Scientist: The target is a TIGR02391 family protein from Streptomyces: MAAARTVNRRLQQKLGRHDIGETDLCMQAFDMKDPAAGKPRLRFDGDRNTPTWRARQEGAKYLAAGAFLALRNVAAHEDEVTWTEQEALEHLATLSVLARRIEQCAVERAT

The starting design is a 76-residue minibinder: SELEEAVEEIREVLRNVKREMKESGRKVSDFSPEEIVEVVEKYTPGDPELQLVLEDVILNYPDSDLYKKFMAILSS

Predicted complex (target, then binder):
Amino acid sequence: MAAARTVNRRLQQKLGRHDIGETDLCMQAFDMKDPAAGKPRLRFDGDRNTPTWRARQEGAKYLAAGAFLALRNVAAHEDEVTWTEQEALEHLATLSVLARRIEQCAVERAT
Amino acid sequence: SELEEAVEEIREVLRNVKREMKESGRKVSDFSPEEIVEVVEKYTPGDPELQLVLEDVILNYPDSDLYKKFMAILSS
């Protein structure tokens, strides 16, 4: 599970959430609902009433959830994984982009 | 696309790391994981997210297929 675990730990640390992670956490974190007690949100900057912002927010949610699901499924086939060079670079790039999305967000907490 | 740009950035980083390791006159297999990370850090200035991902593979997953591909690229 190279690099995916580290990205998950970064997500957990930024949100202060260690009770869930990966797919479950990113689905909650990027959710459009307002934060609640124990459910902080990641929020991109910009005008939340625009289609562009909504697409960015929703896109990040599904990118993150899909990345963790896809990468976890590959790791479950440990002795069957054979990467082309291009596939290895795409894997690393996907995780780097995800980490960037997480870093770009502010954390919004319930008052 | 952002993903295509990220792939190309990683390819550029690996090219630079390979060049520096080759110029040292040492075999790739003679570099410790920590030495490779130091070289990677030189070529990822201002990109801590990429550093995080690359360093994790190098330091924590030396038996992974991803690491093996990484090292094959550096040795080519």

Where does it sit?

Colleague: Mainly on the target helix spanning E85 to E103, where L89, L92 and A93 form a nonpolar patch between charged ends. It also reaches W83 and the N-terminal region. All structures and shifts in binding here come from computation, not measurement. I'll call binder residues by position, so names like W83 belong to the target.

Scientist: With the start as the reference, what about A to E at position 6 and L to D at 52?

Colleague: Predicted binding is stronger, and this design becomes the reference. In helix 1, alanine touches only A93, while glutamate also reaches V97, hydrogen-bonds to S96 and forms a salt bridge with R100. In helix 3, position 52 trades packing on T6 for a salt bridge with R10. Both acids plausibly suit this arginine-rich area.

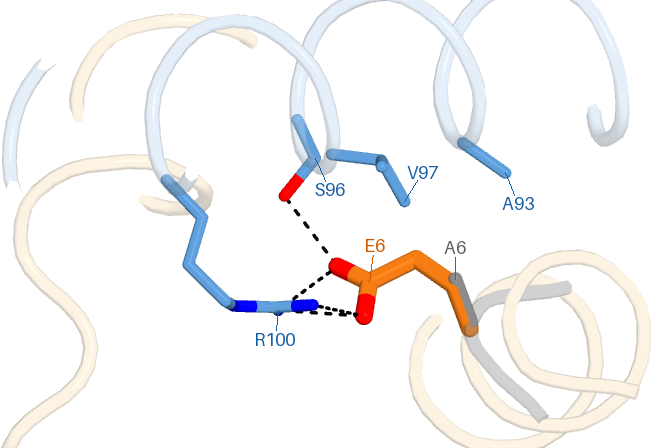
A to E at position 6 near target A93, S96, V97 and R100, with the old side chain gray, the new orange and target residues blue. Only one of the repeated predictions is pictured each time, with dashes for its possible hydrogen bonds; the discussion ignores those that don't recur across predictions.

Scientist: Next, E to D at position 6 and D to N at 56?

Colleague: That pair is computed to be unfavorable. The shorter acid keeps R100 but loses S96 and V97. At 56, in helix 3, asparagine gives up hydrogen bonds to T6 and the A3 backbone. The pose also shifts, which blurs the cause.

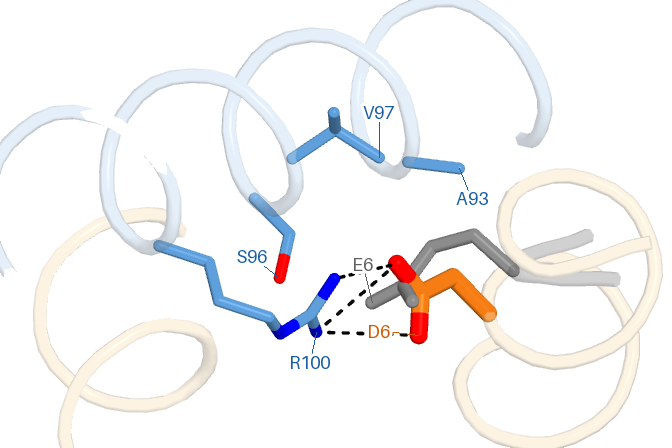
E to D at position 6, with target A93, S96, V97 and R100.

Scientist: And L to A at position 3, R to Y at 11 and K to R at 69?

Colleague: Predicted binding is far weaker, with no reliable placement of the binder. In the reference, leucine 3 lies against A93 and T94, arginine 11 pairs with E85 and hydrogen-bonds to Q86, and lysine 69 meets W83 and A88. Losing the E85 salt bridge may matter.

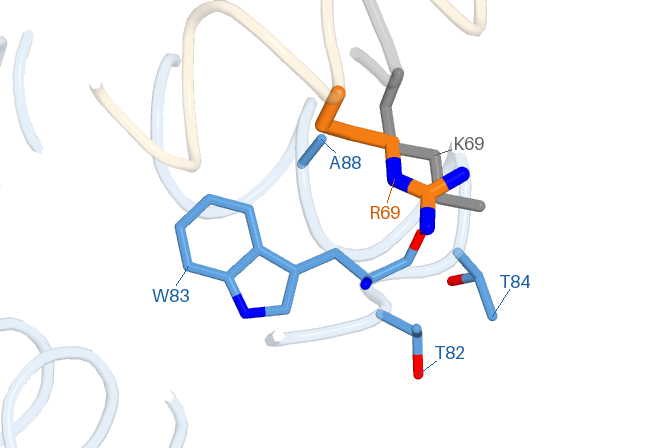
K to R at position 69, with target W83 and A88.

Scientist: What about L to A at position 3, E to W at 9 and Y to E at 61?

Colleague: Predicted binding hardly moves, so the reference stays. Alanine only grazes A93, and neither residue at 9 engages the target steadily. Loop position 61 exchanges its M1 contacts for a salt bridge with R5. Leucine 3 looks dispensable, unless gains mask its loss.

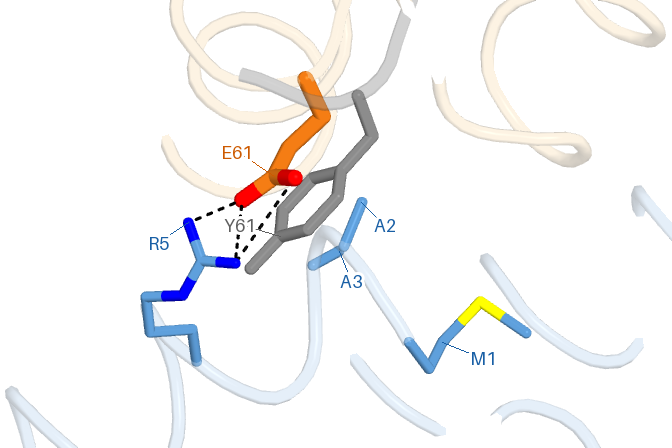
Y to E at position 61, with target M1, A2 and R5.

Scientist: Suppose Y to E at position 61 comes with K to S at 69?

Colleague: The pair is computed to be roughly neutral and is not kept. Glutamate touches only A2 this time. Serine, in helix 4, keeps the hydrogen bond to the W83 backbone but loses the lysine's packing, which seems to matter little.

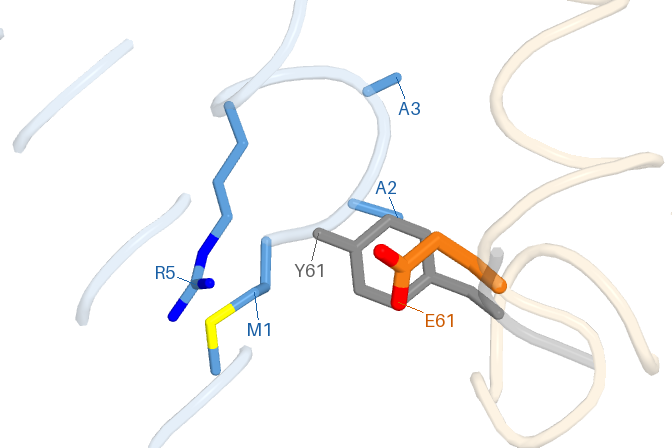
Y to E at position 61, beside target M1, A2 and A3.

Scientist: How about R to L at position 11, D to Q at 52 and D to N at 56?

Colleague: These are computed to be very unfavorable, and the binder's placement is uncertain. They remove the charges that pair with E85 and R10 and alter the hydrogen-bonding partner of T6. Any of those could be responsible.

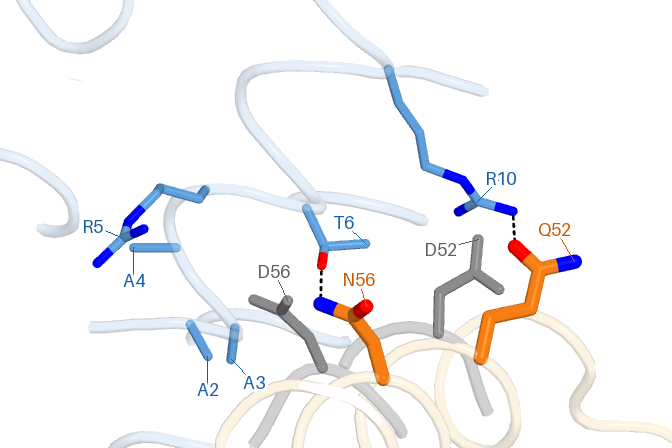
D to N at position 56 and D to Q at 52, with target A3, T6 and R10.

Scientist: Then V to I at position 7, L to N at 54 and S to H at 64?

Colleague: Predicted binding is much weaker, again without a trustworthy pose. Valine 7 rests on L89 and E90, leucine 54 on L92, and serine 64 just brushes E78. Isoleucine might crowd its spot, or polar asparagine might suit L92 poorly.

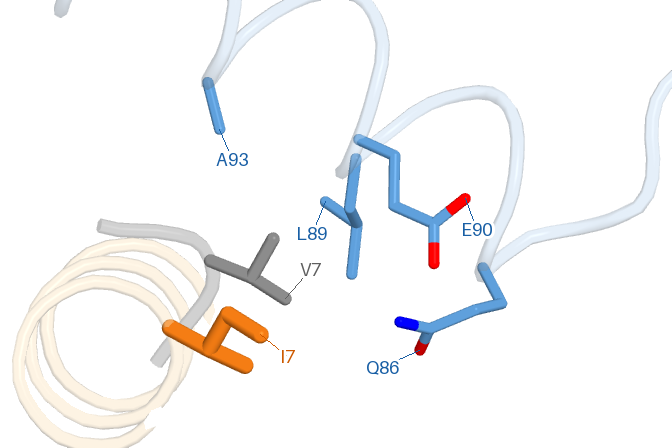
V to I at position 7, overlaid on the reference pose, with target L89 and E90.

Scientist: What happens with E to D at position 49, Y to Q at 61 and K to S at 69?

Colleague: The combination is computed to be favorable and becomes the reference. Glutamate 49, in helix 3, pairs with R10 but lies near the like-charged E103. The shorter aspartate avoids E103 and bridges both R10 and R100. Glutamine moves onto R5, serine touches W83, and aspartates 52 and 56 gain salt bridges with R9. Better charge matching is a plausible reason, though no change is isolated.

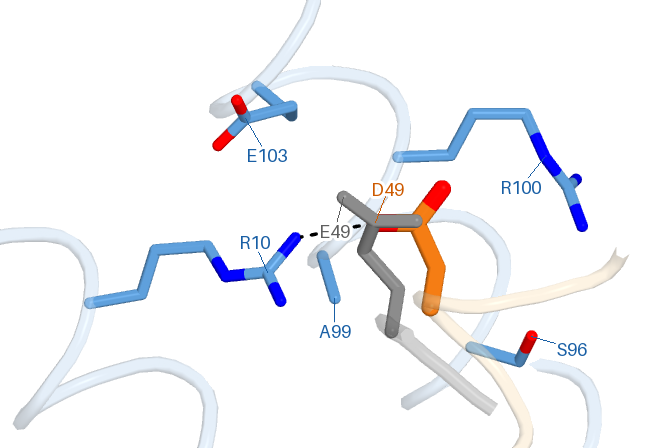
E to D at position 49, with target R10, R100 and E103.

Scientist: Now D to R at position 49, Q to E at 61 and F to L at 70?

Colleague: Predicted binding is weaker. Arginine forfeits both salt bridges and puts positive charge beside R100, a likely penalty. The binder's R9 bridges also go. Position 61 shifts from R5 to A2 and A3, and position 70 loses a faint touch on L92.

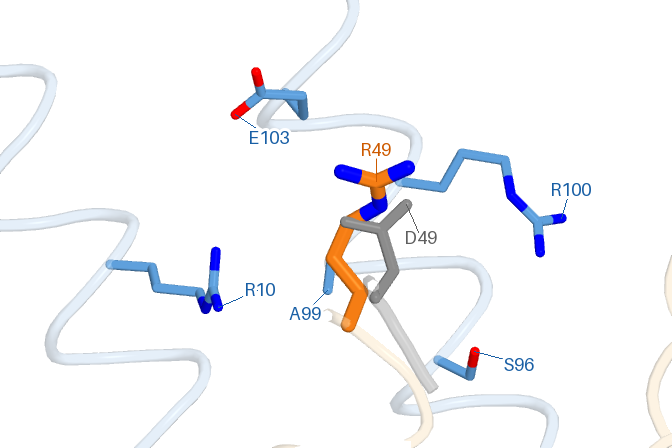
D to R at position 49, with target R10, R100 and E103.

Scientist: And D to Q at position 56, N to G at 60 and Q to V at 61?

Colleague: They are computed to be strongly unfavorable. Glutamine still hydrogen-bonds to T6 but cannot replace the aspartate's salt bridges with R5 and R9. Glycine and valine both leave R5 and only skim A2, so the hold on the N-terminal region appears to loosen.

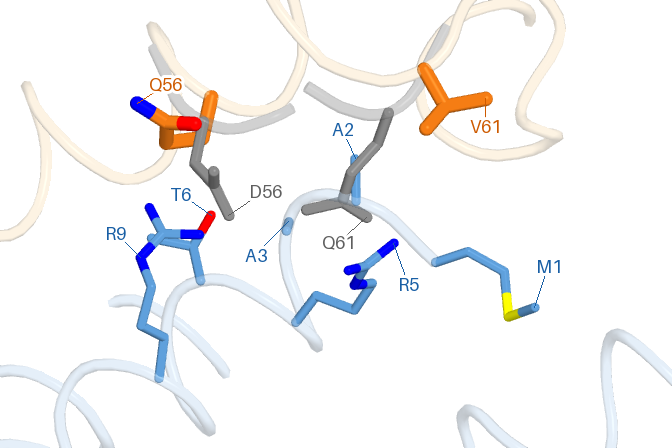
D to Q at position 56 and Q to V at 61, with target A2, R5, T6 and R9.

Scientist: What of D to E at position 49, Q to Y at 61 and L to S at 66?

Colleague: Predicted binding is far weaker. Glutamate sits near E103 again and loses both salt bridges, while tyrosine keeps R5 and adds A2. In helix 4, leucine 66 nestles against A3, W83 and L92, and small, polar serine probably leaves that space unfilled.

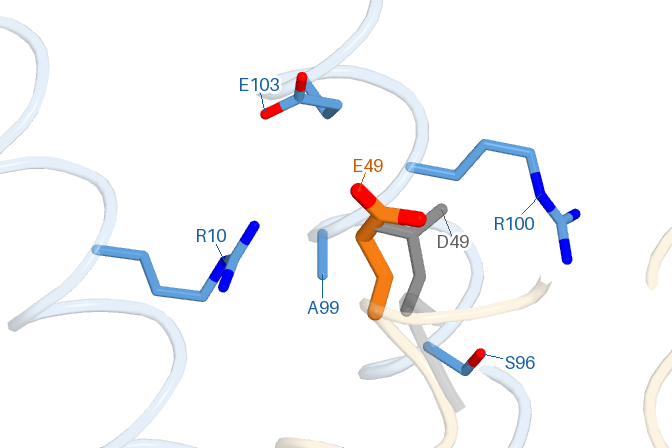
D to E at position 49, with target R10, R100 and E103.

Scientist: Take E to Q at position 2, D to S at 56 and L to T at 66.

Colleague: That set is computed to be highly unfavorable. Position 2 exchanges salt bridges with R100 and R101 for a hydrogen bond to R101. Serine keeps a hydrogen bond to T6 but loses R5 and R9, and threonine reaches only W83. Charge pairing and nonpolar packing decline together.

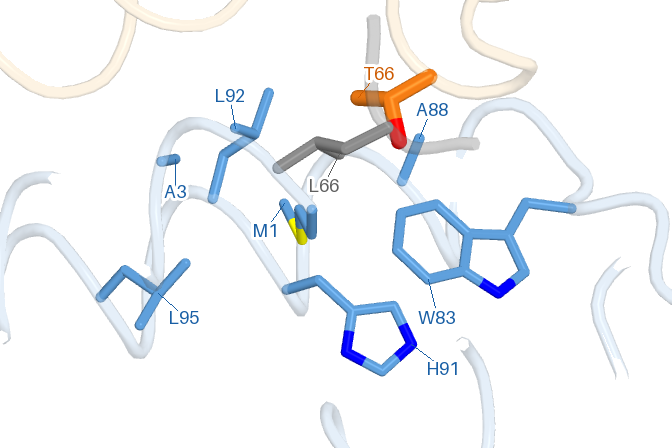
L to T at position 66, with target A3, W83 and L92.

Scientist: How do L to F at position 14, L to V at 66 and K to Y at 68 fare?

Colleague: Weaker binding is predicted, even though phenylalanine adds packing on L89 and L92. Valine keeps W83 and L92 but loses A3, and position 68 has no lasting contact either way. Binder positions 56 and 60 also let go of R5. A smaller residue at 66 may again be costly.

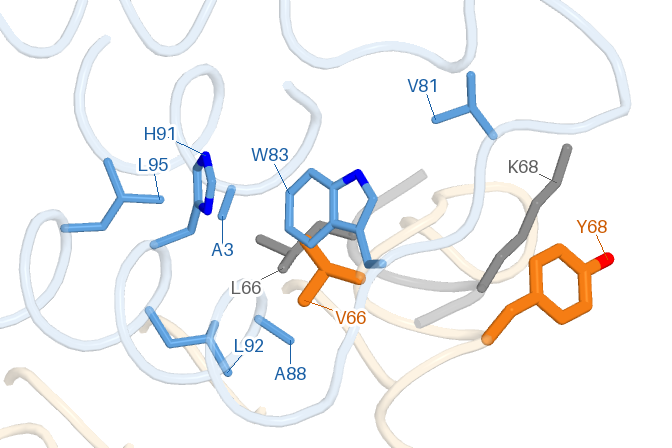
L to V at position 66 and K to Y at 68, with target A3, W83 and L92.

Scientist: What about D to L at position 65, L to F at 66 and F to L at 70?

Colleague: Predicted binding is stronger, making this the reference. Leucine 65 extends the aspartate's W83 contact to V74 and V81. Phenylalanine 66 keeps A3, W83 and L92 and adds L71, H91 and L95, while leucine 70 sits clear of the target. I infer that a largely hydrophobic pocket is better filled, though the changes share the credit.

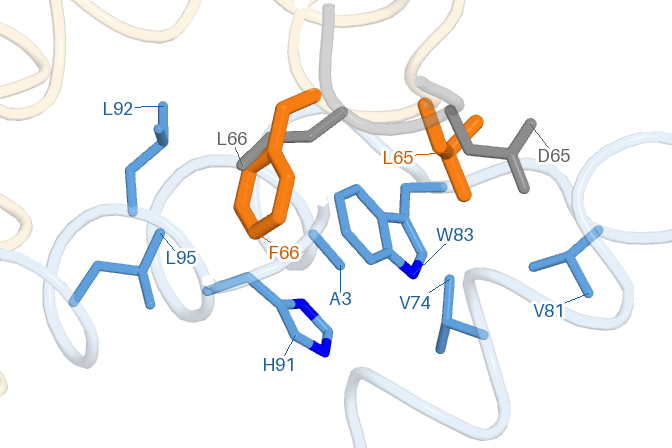
L to F at position 66 and D to L at 65, with target V74, V81, W83, H91, L92 and L95.

Scientist: And D to W at position 47, D to Q at 49 and S to H at 64?

Colleague: Together they are computed to be unfavorable. Tryptophan, in a loop, gains a hydrogen bond to S96, and histidine makes only glancing contacts. Neutral glutamine still lies against A99 and R100 but loses the R10 salt bridge, which may be the main cost.

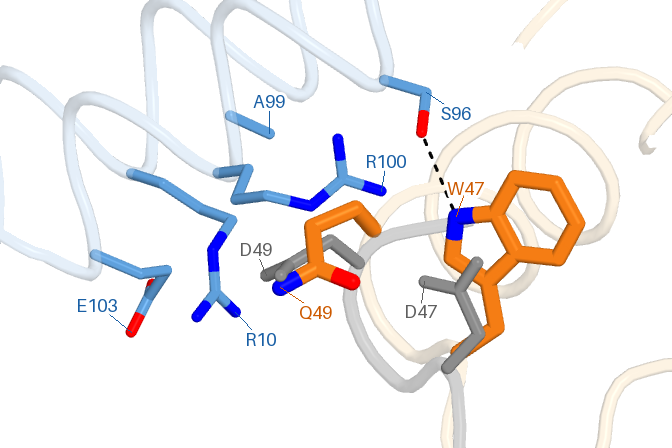
D to Q at position 49 and D to W at 47, with target R10, S96, A99 and R100.

Scientist: Consider L to I at position 14, N to L at 60 and L to E at 65.

Colleague: Predicted binding is much weaker. Position 14 grazes L89 either way, and leucine 60 mostly withdraws from R5. Glutamate 65 hydrogen-bonds to the W83 backbone but abandons V74 and V81, suggesting that this patch prefers a nonpolar partner.

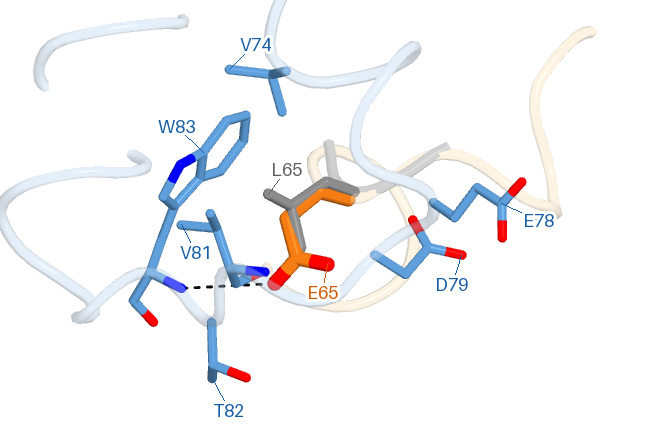
L to E at position 65, with target V74, V81 and W83.

Scientist: Which design is best overall?

Colleague: The one that adds leucine 65, phenylalanine 66 and leucine 70 to the earlier glutamate 6, aspartates 49 and 52, glutamine 61 and serine 69. Its interface is confidently modelled, and its predicted binding is far stronger than the start's.

Its sequence is: SELEEEVEEIREVLRNVKREMKESGRKVSDFSPEEIVEVVEKYTPGDPDLQDVLEDVILNQPDSLFYKSLMAILSS

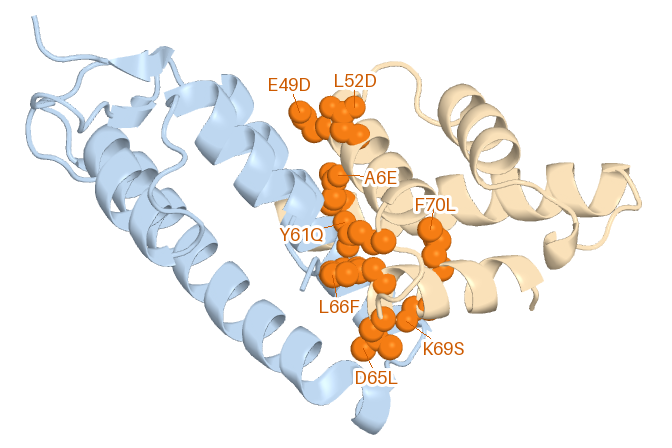
The final complex, with the target pale blue, the binder pale orange and side chains that differ from the start as orange spheres.

Scientist: So what does this target want from a binder?

Colleague: The predictions favor acids facing its arginines: glutamates at 2 and 6 by R100, aspartates at 49 and 52 by R10, and aspartate at 56 by R5 and T6. Arginine 11 complements E85. Nonpolar residues at 7, 10, 53 and 54 cover the central helix, with leucine 65 and phenylalanine 66 filling the region around W83. Positions 3 and 61 seem more tolerant.

Although the changes always come in groups, the predictions argue against shortening 6, lengthening or neutralizing 49, removing the charge at 11 or 56, placing an acid at 65, and shrinking 66.